# Reworking a minibinder against RelE

A tyrosine sits on a strand of the addiction module toxin RelE, with valines and a phenylalanine to one side and acidic residues to the other. This surface was the target of a 79-residue helical minibinder. Nothing was tested at the bench: the structures and all effects on binding were computed.

Target sequence: MRVEYDPDFLKQLKKLDVRIRNRFKKVIIIFSKDPNNSVLNNHKLKDEWVGYRSIDVTNDYRAIYEEVKVGNETFAYFSAFGTHEELYSSIN

Starting binder: NSEEFSAEEVIKLLKERIKELSEEIRKSGNVKAFLRAFRIVKKARRRSKRKSPEERLKIAKQAVEEIEEILRKVKEEQQ

Predicted starting complex, target first:
Amino acid sequence: MRVEYDPDFLKQLKKLDVRIRNRFKKVIIIFSKDPNNSVLNNHKLKDEWVGYRSIDVTNDYRAIYEEVKVGNETFAYFSAFGTHEELYSSIN
Amino acid sequence: NSEEFSAEEVIKLLKERIKELSEEIRKSGNVKAFLRAFRIVKKARRRSKRKSPEERLKIAKQAVEEIEEILRKVKEEQQ
């Protein structure tokens, strides 16, 4: 699975402790080889996040993405990074 | 004959235009161009949250103009 990042995703990631960023680096390698790997807990989101998917990075941190097709290519486009509370208590 | 279109009606038409432009760029197969357009749409959506219809109209108009420019460049590269 090819990966692209929204600038806002990268900003959110840069604000975090280096240990969380390093964990994401490991998670994204697993994701790129097999986005269905059970350790990721990859699943569709509901409500305001319909059309998006979530993968687990830590016990609390999540990376939010959607699949984007262009030409013969499919990308995982990462839009948001944060804790479960930060992502799902947002009303926007 | 003069008809009054609400800001909401114009916004709807501009959103339809954005979809048409984005699809044309997608069909071109130019990955970079499509991702640029895709990011413009996402930024416009974020900026539009909790805004007045008039402000959302300005944001939608700007997004259309930016995506039209991307499409023009894609078509020039294919000439």

The binder met that tyrosine, Y77, and its neighbours mainly through its second helix. Each variant was built on the template, meaning the best design up to that point, and compared with it.

## K42E/R46L

On the binder's second helix, K42 hydrogen-bonded to the target's Y52 and formed a salt bridge with E66, while R46 paired with the target's D6 and D8. K42E/R46L was a predicted loss for binding, and the template stayed.

The variant could not be placed reliably. Removing positive charges and adding a negative one probably suited this acidic surface poorly.

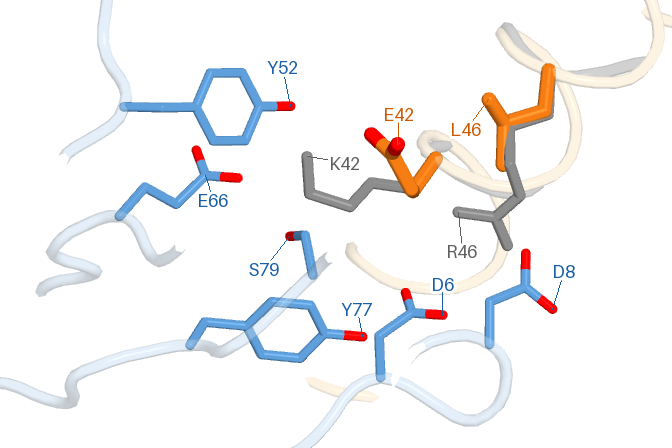
K42E/R46L laid onto the template's pose near target D6, D8, Y52 and E66, with old side chains gray, new ones orange and target residues blue. These views use one predicted model apiece and draw its polar contacts as dashes; a bond that most other predictions lack is treated as absent in the text.

## F38L/K42N

The binder's F38 lay against the target's E66, V68 and Y77, one turn from K42 and its salt bridge. The F38L/K42N variant was expected to bind far more tightly and became the template.

L38 rested on Y77, and N42 hydrogen-bonded to the target's D6 and the backbone of S79. Elsewhere, binder R45 reached target W49, while binder L35 and R39 let go of target E4. Smaller side chains may have let the helix settle differently, though neither change could claim the credit alone.

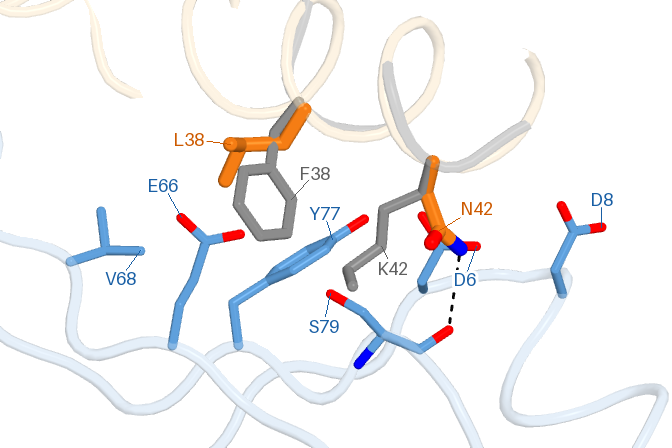
F38L/K42N near target D6, E66, V68, Y77 and S79, with the old binder laid onto the new pose.

## R39I/V41I

Binder R39 now leaned on the target's P7, and binder V41 grazed Y52. With R39I/V41I, predicted affinity fell sharply, so both changes were dropped.

No dependable pose emerged. Isoleucine may have been too short or too nonpolar for position 39, but crowding at 41 was also possible.

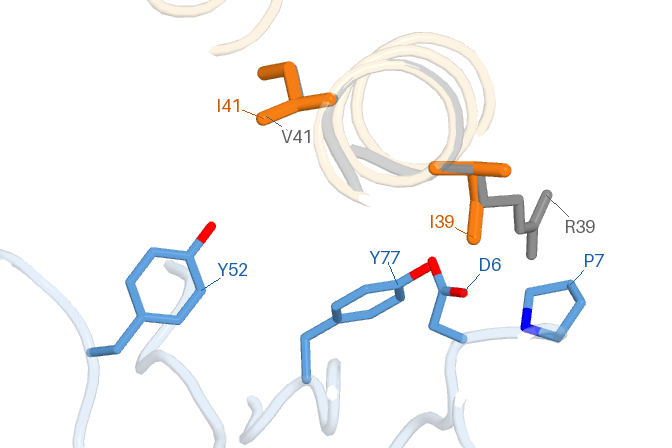
R39I/V41I laid onto the template's pose near target D6, P7, Y52 and Y77.

## R39Y

This variant changed only R39, the binder residue resting on target P7. The computed call for R39Y was that binding went up, making it the new template.

Y39 spread across the target's D6, P7 and D8, and binder N42 switched to hydrogen bonds with Y52, E66 and S79. A broad ring with a polar tip plausibly suited a proline flanked by aspartates.

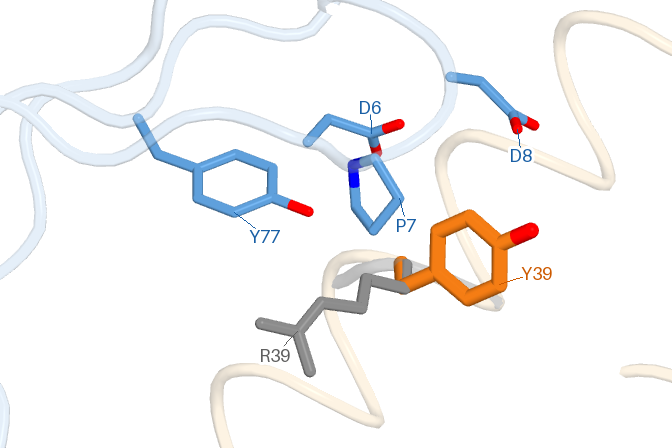
R39Y beside target D6, P7, D8 and Y77.

## A60V/K61E

A60 and K61, on the binder's third helix, had no lasting contact with the target. A60V/K61E was modelled as binding-neutral and was not kept.

The new residues stayed clear of the target too, which probably explained the indifference.

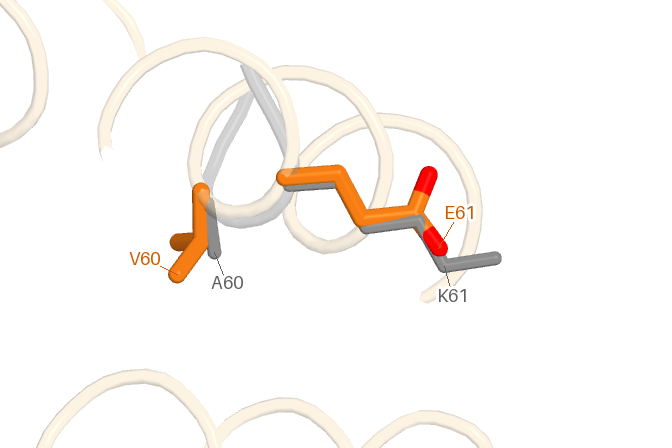
A60V/K61E, with no target residue close enough to draw.

## N42Q/K61E

Binder N42 hydrogen-bonded to the target's Y52, E66 and S79, while binder K61 lay outside the interface. The N42Q/K61E variant was predicted to bind less tightly than the template, which stood.

Q42 kept the bonds to Y52 and E66 but lost the one to S79. Since K61E had just appeared in a neutral pair, the likelier cause was glutamine's extra length in a closely fitted polar site.

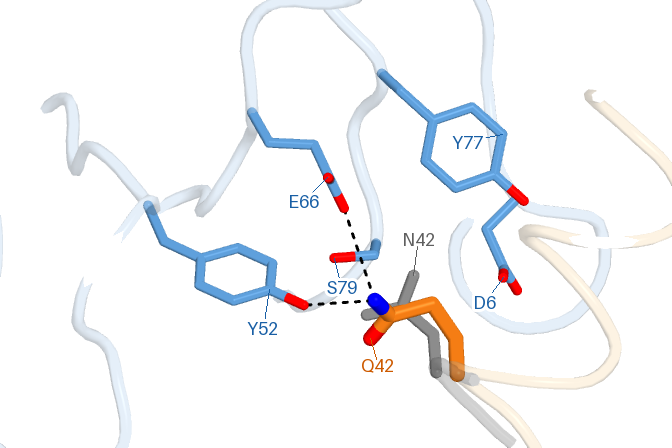
N42Q among target D6, Y52, E66, Y77 and S79.

## R26K/F34V

From the binder's first helix, R26 touched the target's K69 and V70 and hydrogen-bonded to the K69 backbone. Binder F34 covered target V68 and V70. Where R26K/F34V was made, modelled affinity climbed, and both changes entered the template.

K26 only brushed the target, and V34 held just V70. However, binder L38 gained target V68 and F75, and the backbone of binder Y39 bonded to Y77. Trimming bulk may have let the second helix sit closer, though the changes were not tested separately.

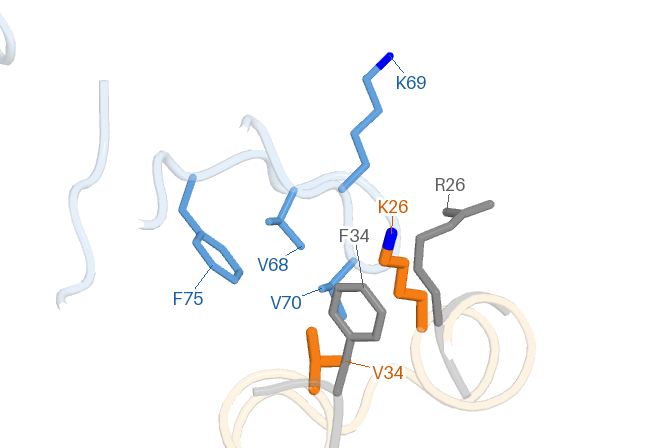
R26K/F34V beside target V68, K69, V70 and F75.

## R45K

Binder R45 lay against the target's W49 and hydrogen-bonded to the backbone of E48. The prediction for R45K was flat, and the template kept its arginine.

K45 made the same contacts, suggesting that either long, positively charged side chain could do the job.

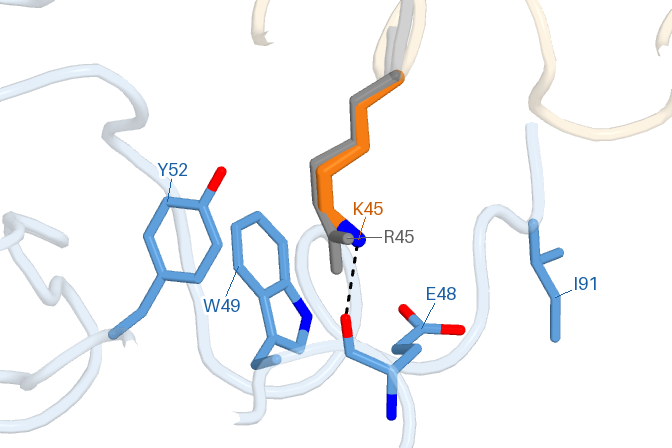
R45K near target E48, W49, Y52 and I91.

## V31I/Y39K

Binder V31 touched target V70. Binder Y39 covered the target's D6, P7 and D8, with hydrogen bonds to D8 and, through its own backbone, Y77. V31I/Y39K came out as a computed loss for binding and was set aside.

I31 still touched V70, but K39 retained only P7, and binder N42 swung back toward target D6. Losing the ring seemed the likelier cause: like arginine before it, lysine formed no salt bridge with the aspartates here.

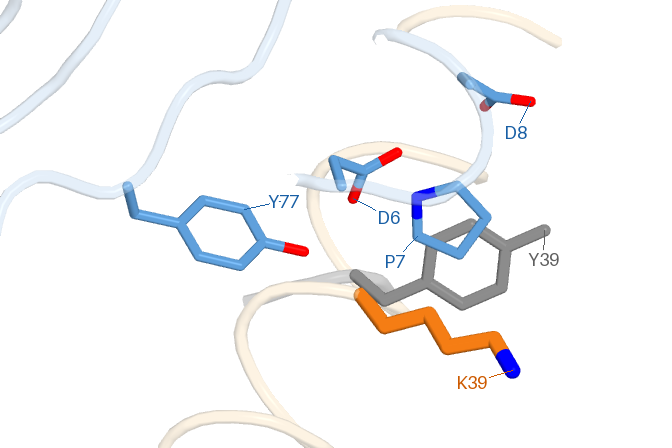
Y39K beside target D6, P7, D8 and Y77.

## V34E/N42D

Binder V34 sat on target V70, and binder N42 linked the target's Y52, E66 and S79. The V34E/N42D variant was expected to bind far more weakly, leaving the template in place.

The binder adopted a different pose. D42 kept a bond to Y52 but lay near the like-charged E66, while E34 put an acid against nonpolar V70. Both mismatches could have contributed.

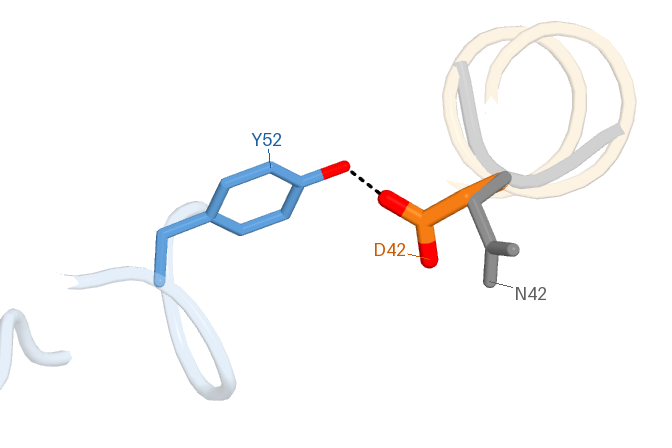
N42D near target Y52, with the old binder laid onto the new pose.

## L38F/R50E

Binder L38 nestled against the target's V68, F75 and Y77, while R50, in a binder loop, skimmed target S90 and N92. With L38F/R50E, predicted affinity slipped, and neither change was retained.

F38 traded F75 for E66, binder Y39 lost its hydrogen bond to target D8, and E50 touched target I91. The larger ring may have nudged the helix, although the charge reversal could also have mattered.

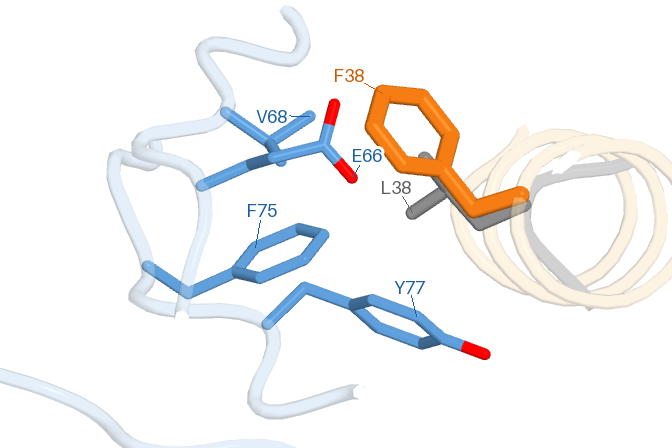
L38F against target E66, V68, F75 and Y77.

## L38F/K49F

Here the change at binder L38, in its V68, F75 and Y77 patch, was paired with one at K49, a binder loop residue just reaching target S90. The modelled call for L38F/K49F was that binding went down, so the template remained.

F49 rested on S90. F38 again exchanged F75 for E66, and the bond from Y39 to target D8 again disappeared. The same pattern with a different partner pointed toward phenylalanine as the poorer fit at 38.

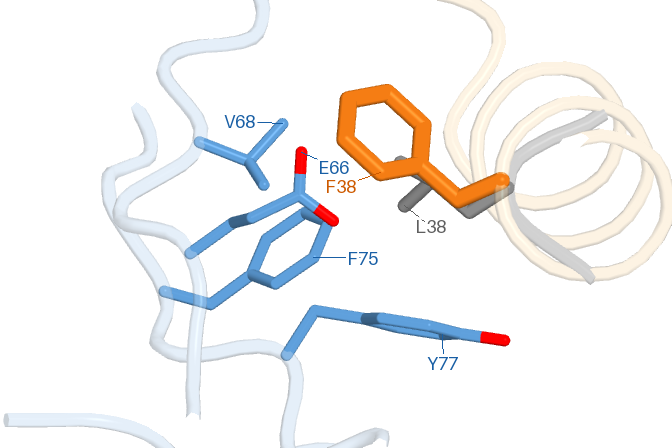
L38F beside target E66, V68, F75 and Y77.

## L38K/R46G

Binder L38 occupied the target's nonpolar patch, while binder R46 formed salt bridges with target D6 and D8 and bonded to the S79 backbone. L38K/R46G was a large predicted loss for binding and was discarded.

K38 gained a salt bridge to target E66 but left F75. G46 made no lasting contact, and binder Y39 came away from D6 and D8. The new charge pair apparently could not offset these losses, and glycine may also have loosened the helix.

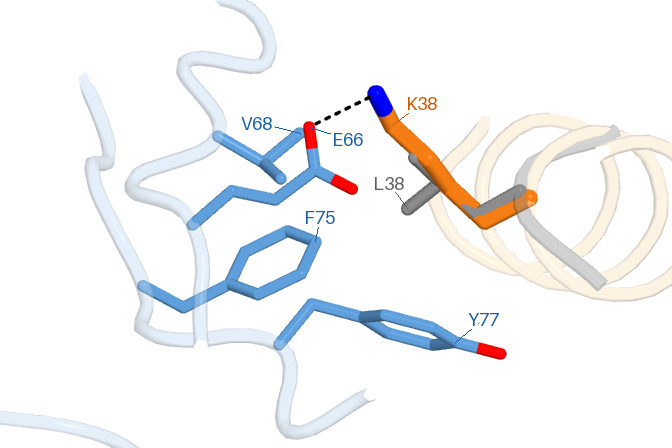
L38K near target E66, V68, F75 and Y77.

## R50Q

The binder's R50 made only glancing contact with target S90 and N92. The R50Q variant was expected to bind about as well as the template and was not adopted.

Q50 had no persistent partner, suggesting that the arginine had contributed little.

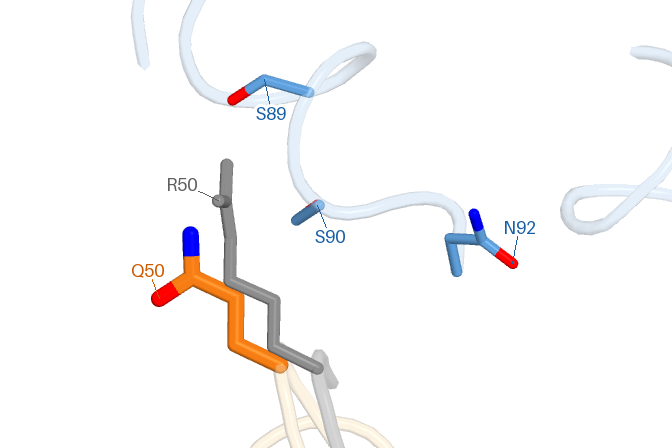
R50Q near target S89, S90 and N92.

## N30Y/R46A

N30, in a binder loop, brushed target V70, while binder R46 held the target's D6, D8 and S79. Where N30Y/R46A was made, computed affinity dropped steeply, and the template was unchanged.

Neither new residue engaged the target consistently, and binder Y39 lost its hydrogen bonds to D8 and Y77. Alanine suits helices, so the missing arginine contacts were a likelier explanation than an unstable helix, though N30Y could not be excluded.

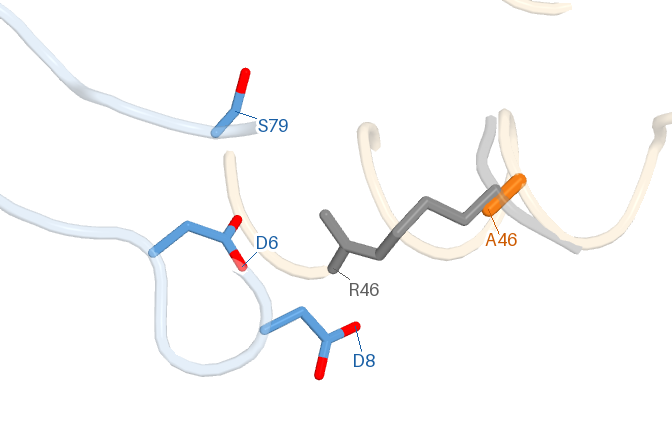
R46A near target D6, D8 and S79.

## N30L/R45H

Binder N30 lay at the edge of target V70, and binder R45 contacted the target's W49 and E48 backbone. The prediction for N30L/R45H was that binding went far down, and the changes were rejected.

The pose was too uncertain to supply an explanation. Histidine may have lacked the reach and charge of arginine or lysine, but both variants that replaced N30 fared badly, so that residue may have mattered too.

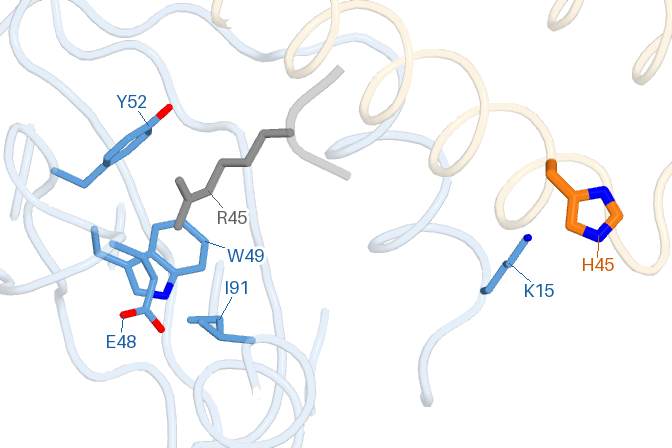
N30L/R45H's R45H change laid onto the template's pose near target K15, E48, W49, Y52 and I91.

## What the predictions favor against RelE

The best design carried R26K/F34V/F38L/R39Y/K42N. It was predicted to bind far better than the starting binder, with a confidently modelled interface.

Final binder: NSEEFSAEEVIKLLKERIKELSEEIKKSGNVKAVLRALYIVNKARRRSKRKSPEERLKIAKQAVEEIEEILRKVKEEQQ

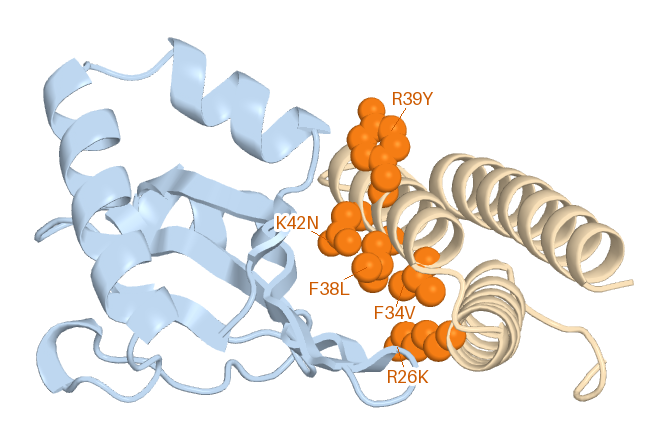
The final complex, with the target pale blue, the binder pale orange and side chains that differ from the start as orange spheres.

The predictions favored a single helix, nonpolar at one end and polar to basic at the other. At the nonpolar end, modest aliphatic side chains served: binder V31 and V34 on target V70, L35 on E4, F75 and Y77, and L38 on V68, F75 and Y77. In the middle, the models preferred tyrosine at binder position 39, across the target's D6, P7 and D8, and a short, neutral asparagine at 42, bonding to Y52, E66 and S79. Farther along, they favored arginine or lysine at 45, against target W49, and arginine at 46, facing D6 and D8.

They argued against acids at binder positions 34 and 42, a longer amide at 42, phenylalanine or lysine at 38, and giving up Y39 or R46, and they urged caution at N30. Most of these warnings came from paired changes and remained inferences. Positions 50, 60 and 61 offered no predicted gain with the substitutions tried.